# Reviewing a minibinder against HspQ

The binder covered a patch of the bacterial heat shock protein HspQ where a lysine-rich loop near the N-terminus runs alongside a stretch of β-sheet. The starting design, a 92-residue minibinder, met this surface mainly with its own strands.

Target sequence: MSESQKKYSKPRFCIGQLICHKLFDYHGVILGVDPDFRSTEEWYQKVATSRPPKDKPWYHVQVHGGGGTRYVAEQNLELDPVIGN

Starting binder sequence: DELEELIEEGLRIVKELAENDPDYAESLEKGKNNLVKVGDRTYLQTNPDLIVTIYEENGKPTLEIFLWDDNDYYTRYTIKYDEDKKEPYLEQ

Here is the predicted structure of the unmutated complex.
Amino acid sequence: MSESQKKYSKPRFCIGQLICHKLFDYHGVILGVDPDFRSTEEWYQKVATSRPPKDKPWYHVQVHGGGGTRYVAEQNLELDPVIGN
Amino acid sequence: DELEELIEEGLRIVKELAENDPDYAESLEKGKNNLVKVGDRTYLQTNPDLIVTIYEENGKPTLEIFLWDDNDYYTRYTIKYDEDKKEPYLEQ
Repeated sequence: MSESQKKYSKPRFCIGQLICHKLFDYHGVILGVDPDFRSTEEWYQKVATSRPPKDKPWYHVQVHGGGGTRYVAEQNLELDPVIGN
Repeated sequence: DELEELIEEGLRIVKELAENDPDYAESLEKGKNNLVKVGDRTYLQTNPDLIVTIYEENGKPTLEIFLWDDNDYYTRYTIKYDEDKKEPYLEQ
């Protein structure tokens, strides 16, 4: 039954939503959503120091103010309160 | 071109799967016009139950669809392009 499909949490955020990073307190917009971690193990070991779960959604975020694109685990994001969403 | 045919086949499949749920069909049609490119991947999503990603694998276009049900289970559909037959096909 459930074993023939993967049980993964549905994404909490979608493309276009404004978010805030809980740890680094930067703001941005969701550009893309992966159902699970889709980068390399090398990147994870070097960059994802909080060791977020890989079997939850991960997001591509465009940082406001020209900060570039970041790859962020869902647990590290919340909706940006500035606009009420 | 090949990418457009791949996208249209993906849309056709999702519309068939969502024939009893018009919100998915509407979301996919809307997302078709709201493509977002991040690196070598293109994202098409406006509904949390549906993720559509387009990328190249070994120089060939691939479209993946992830569709969640109400119990947090998803089904993956992979659509690729057959260069010899010049047509998209569903890969499991």

The target's loop offered Tyr8, Lys10, Pro11 and Ile15, while its sheet offered Leu31 through Asp34 and His60, with Pro35 and Arg38 just beyond. All structures and binding effects here were computed, and would need experiments to confirm them. Each mutant was built from, and compared with, the best design so far, called the incumbent. Every swap was in the binder.

## 1. D72G

Our model estimated that D72G did not change binding. Asp72, on the binder's fifth strand, had shared a backbone hydrogen bond with target Tyr8, which glycine only grazed. Neither that bond nor the acidic side chain seemed essential, and the starting design remained the incumbent.

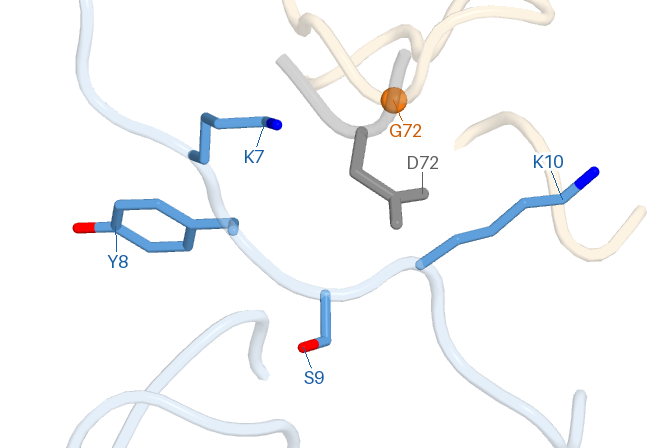
D72G is shown near target Lys7 through Lys10, with the old side chain gray, the new one orange and target residues blue. In every panel, a dashed line is a polar contact in that particular model; a bond that most other predictions lack is treated as absent in the text.

## 2. F66R

In predicted binding, F66R was a step backward. Phe66, on the fourth strand, had rested against target Pro35, but the arginine mutant could not be placed reliably. A positive charge probably suited neither the nonpolar proline ring nor nearby target Arg38.

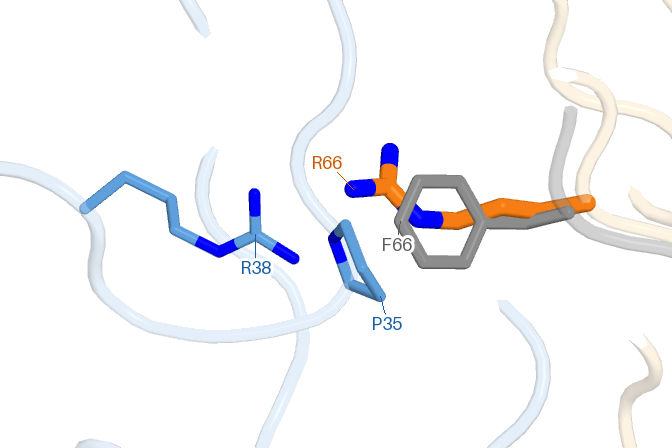
F66R is shown beside target Pro35 and Arg38.

## 3. Y43R

With Y43R, engagement of the target was expected to be impaired. Tyr43, on the second strand, had lain across target Gly32 through Asp34 and His60, hydrogen bonding to Asp34 and His60. Arginine left the binding position uncertain. It can donate hydrogen bonds, but apparently could not replace a rigid ring with a precisely placed hydroxyl.

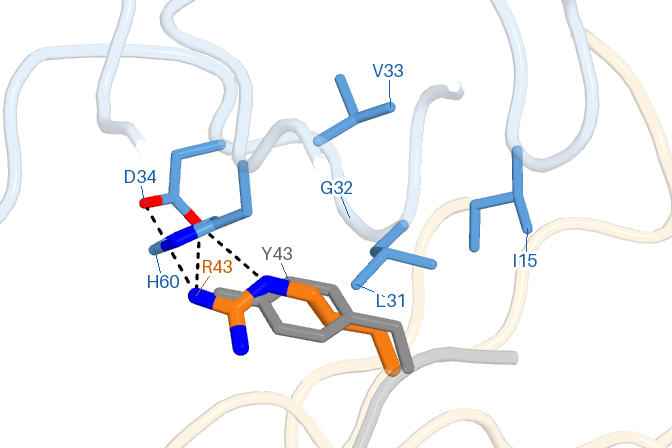
Y43R is shown with target Gly32, Val33, Asp34 and His60.

## 4. N47S and P48N

Our model estimated that N47S and P48N together boosted binding, and this mutant became the incumbent. In this binder loop, Asn47 had made no lasting contact and Pro48 had only brushed target Lys10 and Pro11.

Ser47 now grazed target Cys14, while Asn48 leaned on target Pro11 and hydrogen bonded to the backbones of Pro11 and Arg12. Binder Gln45 also gained a hydrogen bond to the target's Phe13 backbone and contact with Cys14. Small polar residues may have fitted this exposed backbone better, though neither swap could be credited alone.

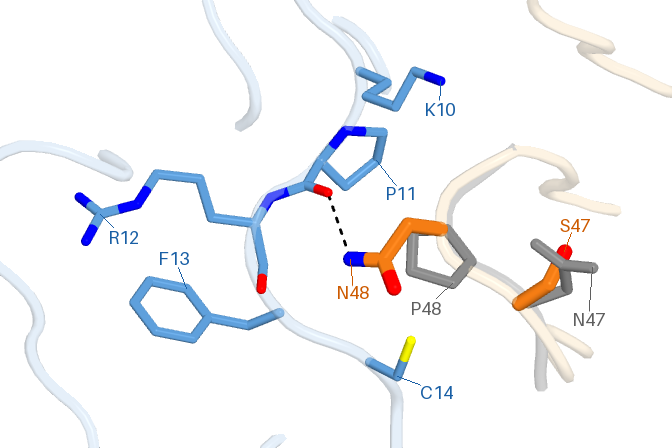
N47S and P48N are shown along target Lys10 through Cys14.

## 5. F66L

F66L was a computed step backward from the new incumbent. Leucine still met target Pro35, but binder Tyr43 lost its packing against target Asp34, and binder Ile51 lost Pro35. The smaller side chain may have loosened the surrounding fit.

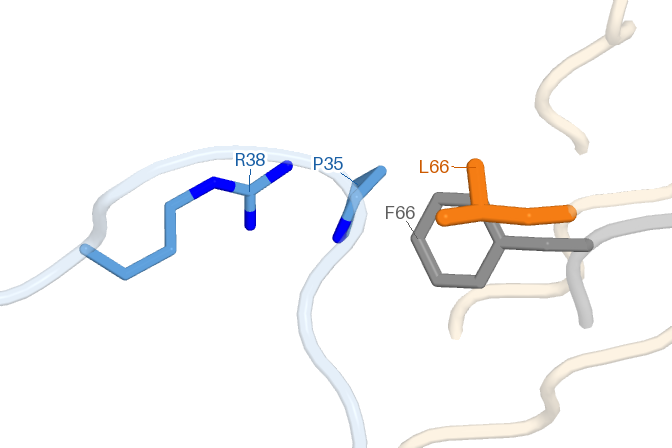
F66L is shown next to target Pro35 and Arg38.

## 6. Y43R

Applied to the updated incumbent, Y43R was predicted to impair engagement severely. Tyrosine's packing and hydrogen bonds at target Asp34 and His60 again gave way to an unresolved complex. The remodelled binder loop evidently could not compensate.

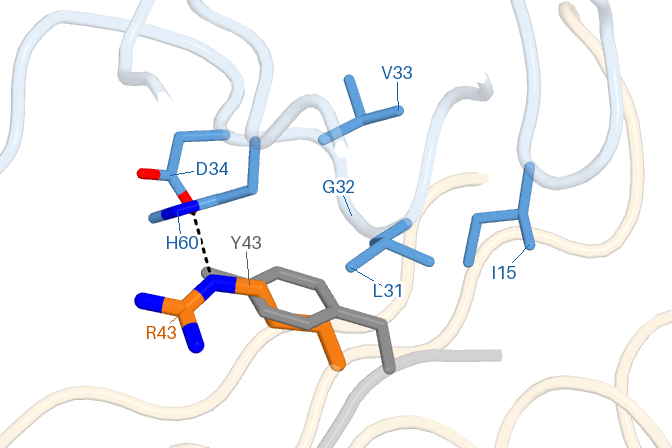
Y43R is shown against target Leu31 through Asp34 and His60.

## 7. I51T and E64M

Our model estimated that I51T with E64M greatly diminished binding. Ile51, on the third strand, had nestled among target Pro11, Val33 and Pro35, while Glu64, on the fourth, had formed a salt bridge with target Arg38. No dependable binding position emerged. The swaps reduced nonpolar bulk and removed a charge pair, and either or both could have been responsible.

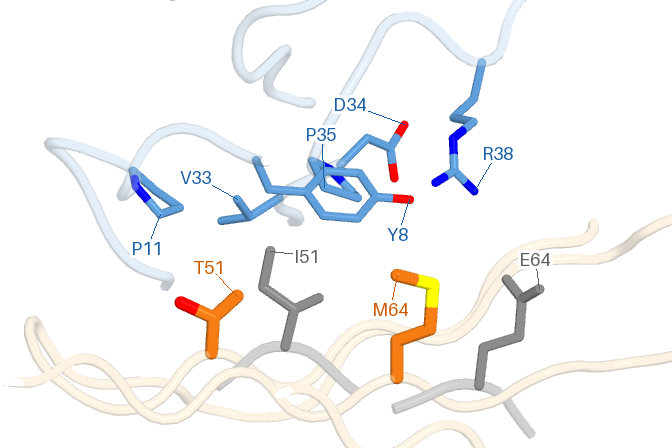
I51T and E64M are shown with target Pro11, Val33, Pro35 and Arg38.

## 8. Y43L

In modelled binding, Y43L was a large step backward, and the mutant could not be docked with any certainty. Leucine was hydrophobic but lacked the flat ring and the hydroxyl that had reached target Asp34 and His60. Together with the arginine results, this suggested that the site needed both tyrosine's shape and its hydrogen bonding.

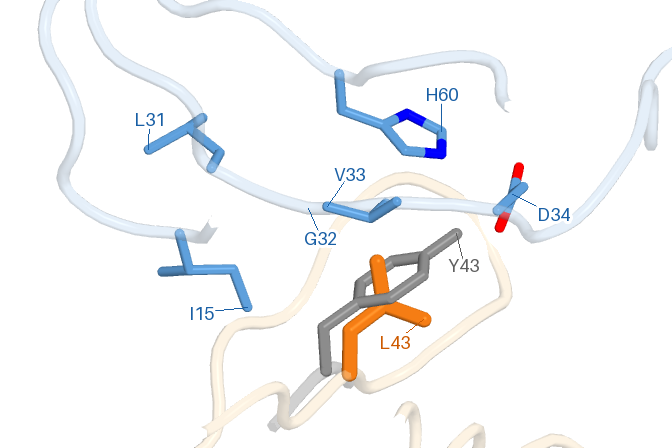
Y43L is shown with target Gly32, Val33, Asp34 and His60.

## 9. E64Y

With E64Y, engagement was expected to be preserved, so the incumbent stayed. The salt bridge to target Arg38 vanished, and tyrosine found no lasting partner. Binder Gln45 lost target Phe13, Cys14 and Val33, but binder Tyr43 gained target Ile15 and binder Ile51 gained target Asp34. The new packing may have offset the losses.

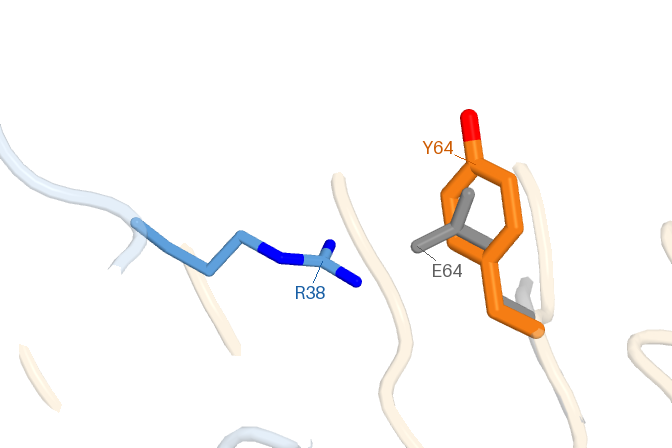
E64Y is shown near target Arg38.

## 10. Y74L

Our model estimated that Y74L left binding about the same, and it was not kept. Leucine, like tyrosine, lay against target Tyr8, suggesting that this fifth-strand contact did not require a ring. Other changes were mixed: binder Asp72 paired with target Lys10 and binder Tyr43 reached target Ile15, but binder Ile51 lost target Pro35 and binder Arg76 approached the like-charged target Arg38.

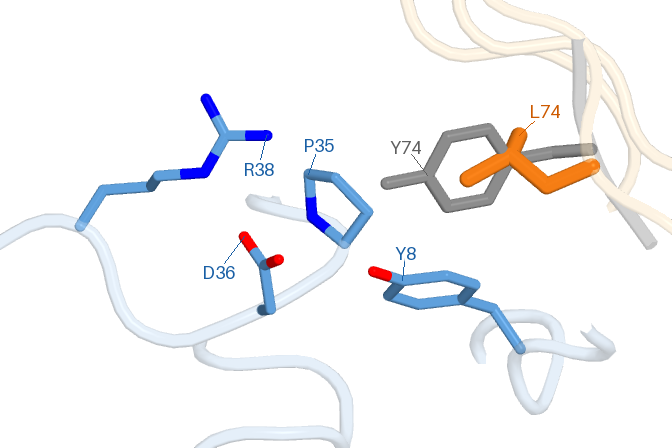
Y74L is shown with target Tyr8, Pro35, Asp36 and Arg38.

## 11. F66H

F66H was neither a predicted gain nor a loss, and the incumbent stood. Histidine kept the contact with target Pro35, perhaps because its flat ring could stand in for phenylalanine's. Among the surrounding shifts, binder Asp72 traded its backbone bond with target Tyr8 for a salt bridge with target Lys10.

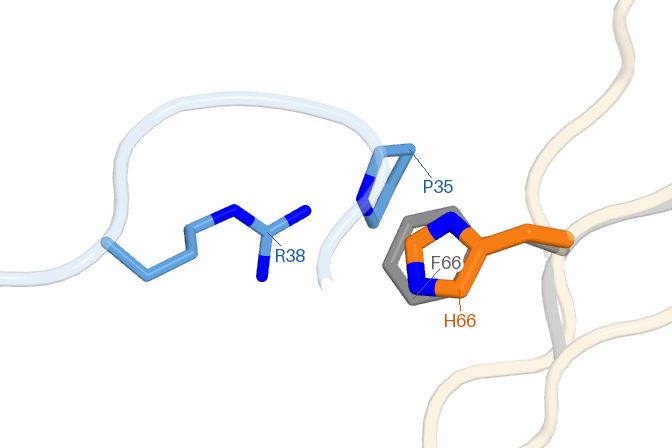
F66H is shown beside target Pro35 and Arg38.

## 12. L44F

With L44F, engagement was expected to be impaired. Both leucine and phenylalanine at this second-strand position only skimmed target Ile15. The added bulk brought no new contact, and the contacts did not explain the decline.

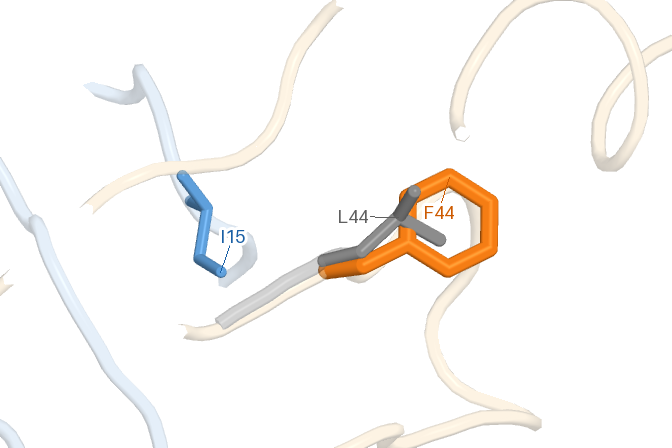
L44F is shown near target Ile15.

## 13. T53I

Our model estimated that T53I boosted binding, and it was carried forward. Thr53, on the third strand, had just brushed target Val33, whereas isoleucine lightly touched Val33, Asp34, Pro35 and Arg38. Binder Tyr43 gained target Ile15, although binder Gln45 lost target Phe13, Cys14 and Val33. A larger, nonpolar side chain may have better filled the space beside Val33 and Pro35.

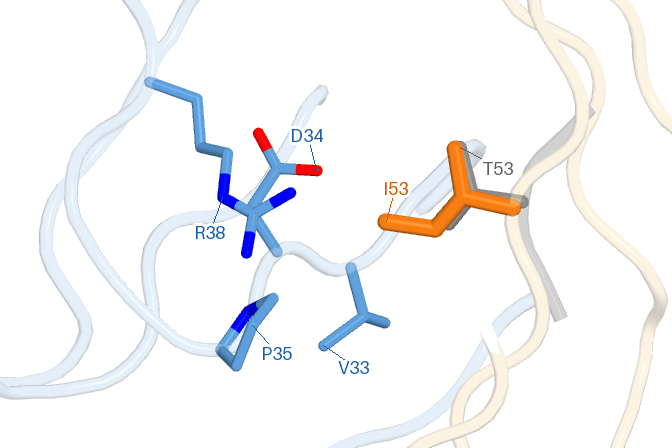
T53I is shown with target Val33, Asp34, Pro35 and Arg38.

## 14. F66L

In predicted binding, F66L was an improvement over the Ile53 incumbent, and it was adopted. Leucine reached target Tyr8 as well as Pro35, and binder Arg76 also settled against Tyr8. In exchange, binder Trp68 lost target Pro35, binder Tyr73 lost target Lys6, and binder Asp72 lost its backbone bond to Tyr8.

The same swap had been unfavorable in mutant 5, which differed only in having Thr53. Isoleucine on the neighboring strand may have supplied bulk that let the smaller leucine fit.

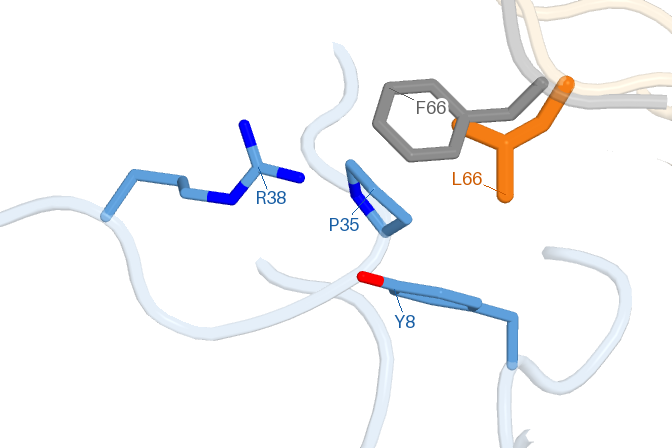
F66L is shown with target Tyr8, Pro35 and Arg38.

## 15. N48T

With N48T, engagement was expected to be preserved, and Asn48 was retained. Threonine gave up the packing and backbone hydrogen bond at target Pro11 and lay against target Phe13 and Cys14 instead. A small polar residue apparently had more than one way to fit this loop.

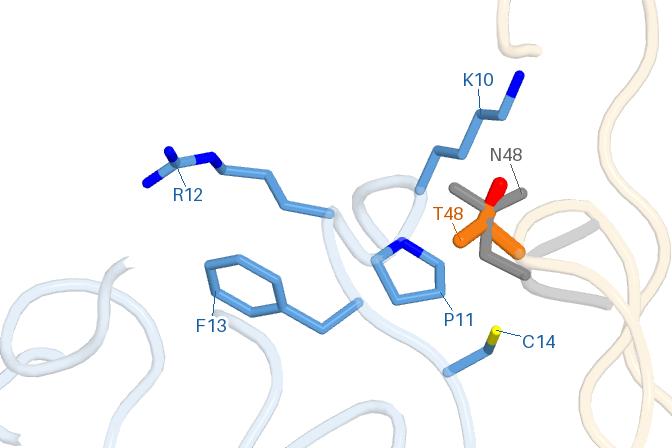
N48T is shown along target Lys10 through Cys14.

## 16. N48Y

Our model estimated that N48Y diminished binding. Tyrosine left target Pro11, spread over Arg12, Phe13 and Cys14, and hydrogen bonded to target Gln17. Broader contact did not help. Since threonine had also left Pro11 without penalty, the ring's bulk was the likelier problem.

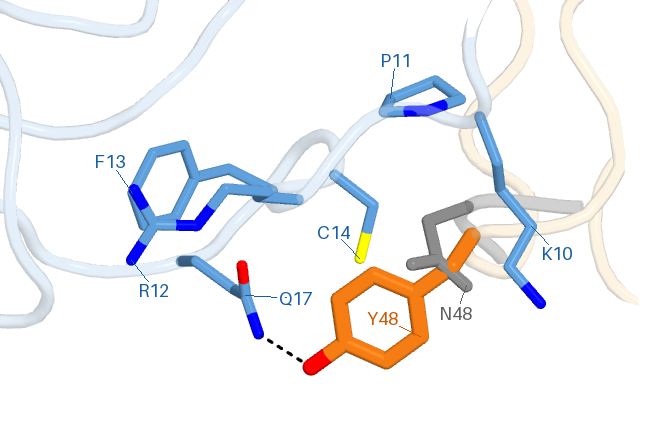
N48Y is shown with target Pro11 through Cys14 and Gln17.

## 17. Q45L

Q45L was a large step backward in computed binding. Gln45, in a binder loop, had rested against target Ile15, yet leucine yielded no trustworthy complex. Although Ile15 is hydrophobic, the space beside it may have required glutamine's slender shape or polar tip.

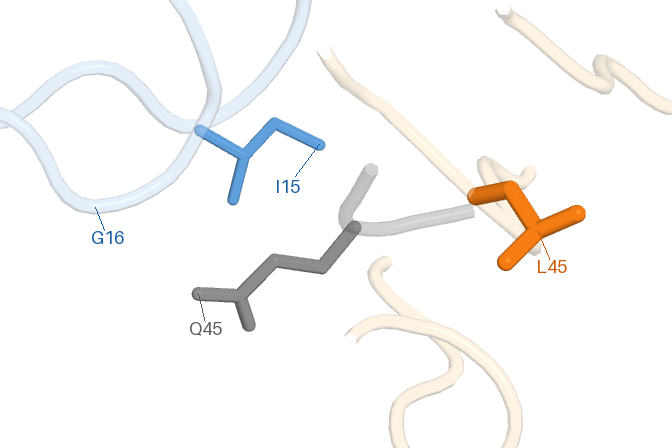
Q45L is shown beside target Ile15 and Gly16.

## 18. E64Q

With E64Q, engagement was predicted to be severely impaired. The salt bridge to target Arg38 became a hydrogen bond. Binder Ile51 lost target Pro11 and Pro35, and binder Tyr43 lost target Ile15, while binder Gln45 and Asn48 gained contacts along the target's loop. Because E64Y had been tolerated in an earlier incumbent, lost charge alone was an incomplete explanation, and the disrupted nonpolar packing may have mattered too.

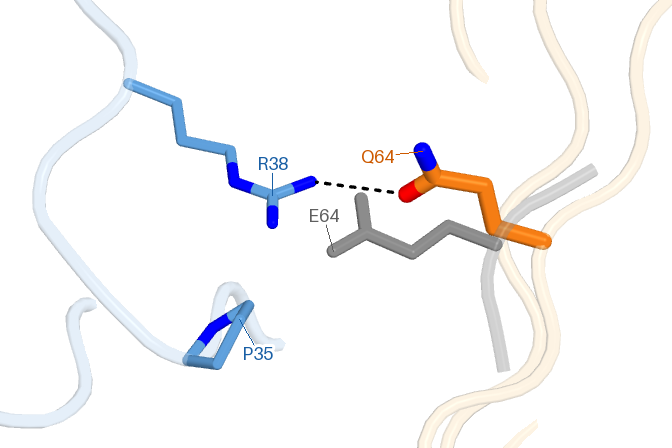
E64Q is shown with target Pro35 and Arg38.

## 19. Q45W

Our model estimated that Q45W greatly diminished binding. Tryptophan did not hold glutamine's contact with target Ile15, and the binder shifted position. Its Tyr43 lost packing against target Asp34, its Asn48 lost the bond to target Pro11, and its Arg76 left target Tyr8. As with leucine, a broader, more hydrophobic side chain seemed a poor fit.

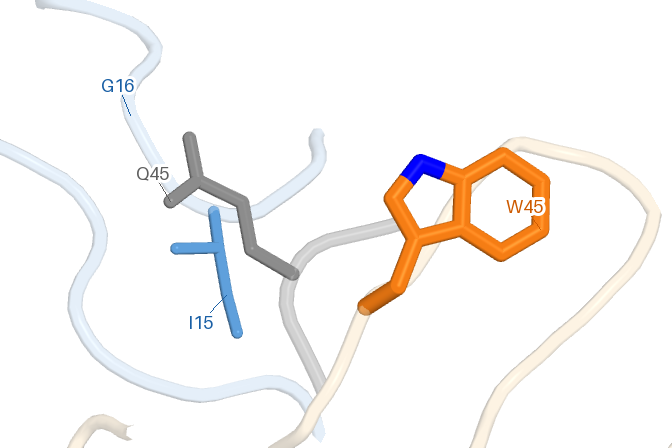
Q45W is shown beside target Ile15 and Gly16.

## What the predictions favored

The best design was mutant 14, carrying N47S, P48N, T53I and F66L. Its predicted binding was far better than the starting design's, and its interface was modelled with confidence.

Final binder sequence: DELEELIEEGLRIVKELAENDPDYAESLEKGKNNLVKVGDRTYLQTSNDLIVIIYEENGKPTLEILLWDDNDYYTRYTIKYDEDKKEPYLEQ

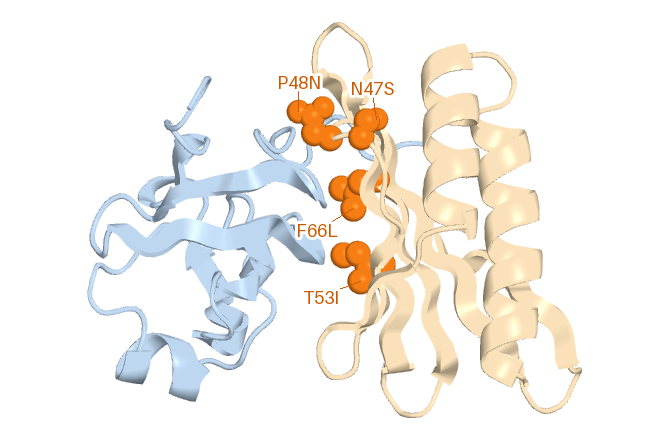
The final complex shows the target in pale blue and the binder in pale orange, with side chains that differ from the start as orange spheres.

On the target's sheet, the predictions favored tyrosine at binder position 43, lying flat and hydrogen bonding to target Asp34 and His60. Binder Val36 and Val38 covered target Leu31 but were never varied.

Around target Pro11, Val33 and Pro35, the favored surface was nonpolar, with binder Ile51, Ile53 and Leu66. Leucine at 66 helped only alongside Ile53, and Ile51 was never tested alone. Glutamate at binder position 64 remained the safest partner for target Arg38.

Along the target's loop, the predictions favored binder Gln45 against target Ile15, and a small polar residue at binder position 48, with Ser47 beside it. Binder Trp68, also never varied, spanned target Tyr8 through Pro11, while positions 72 and 74 tolerated the swaps tried.

The binder swaps to avoid were arginine or leucine at 43, phenylalanine at 44, leucine or tryptophan at 45, tyrosine at 48, glutamine at 64, arginine at 66, and I51T combined with E64M. Overall, the predictions favored a snug nonpolar center bordered by compact polar side chains, with each swap judged in the company of its neighbors.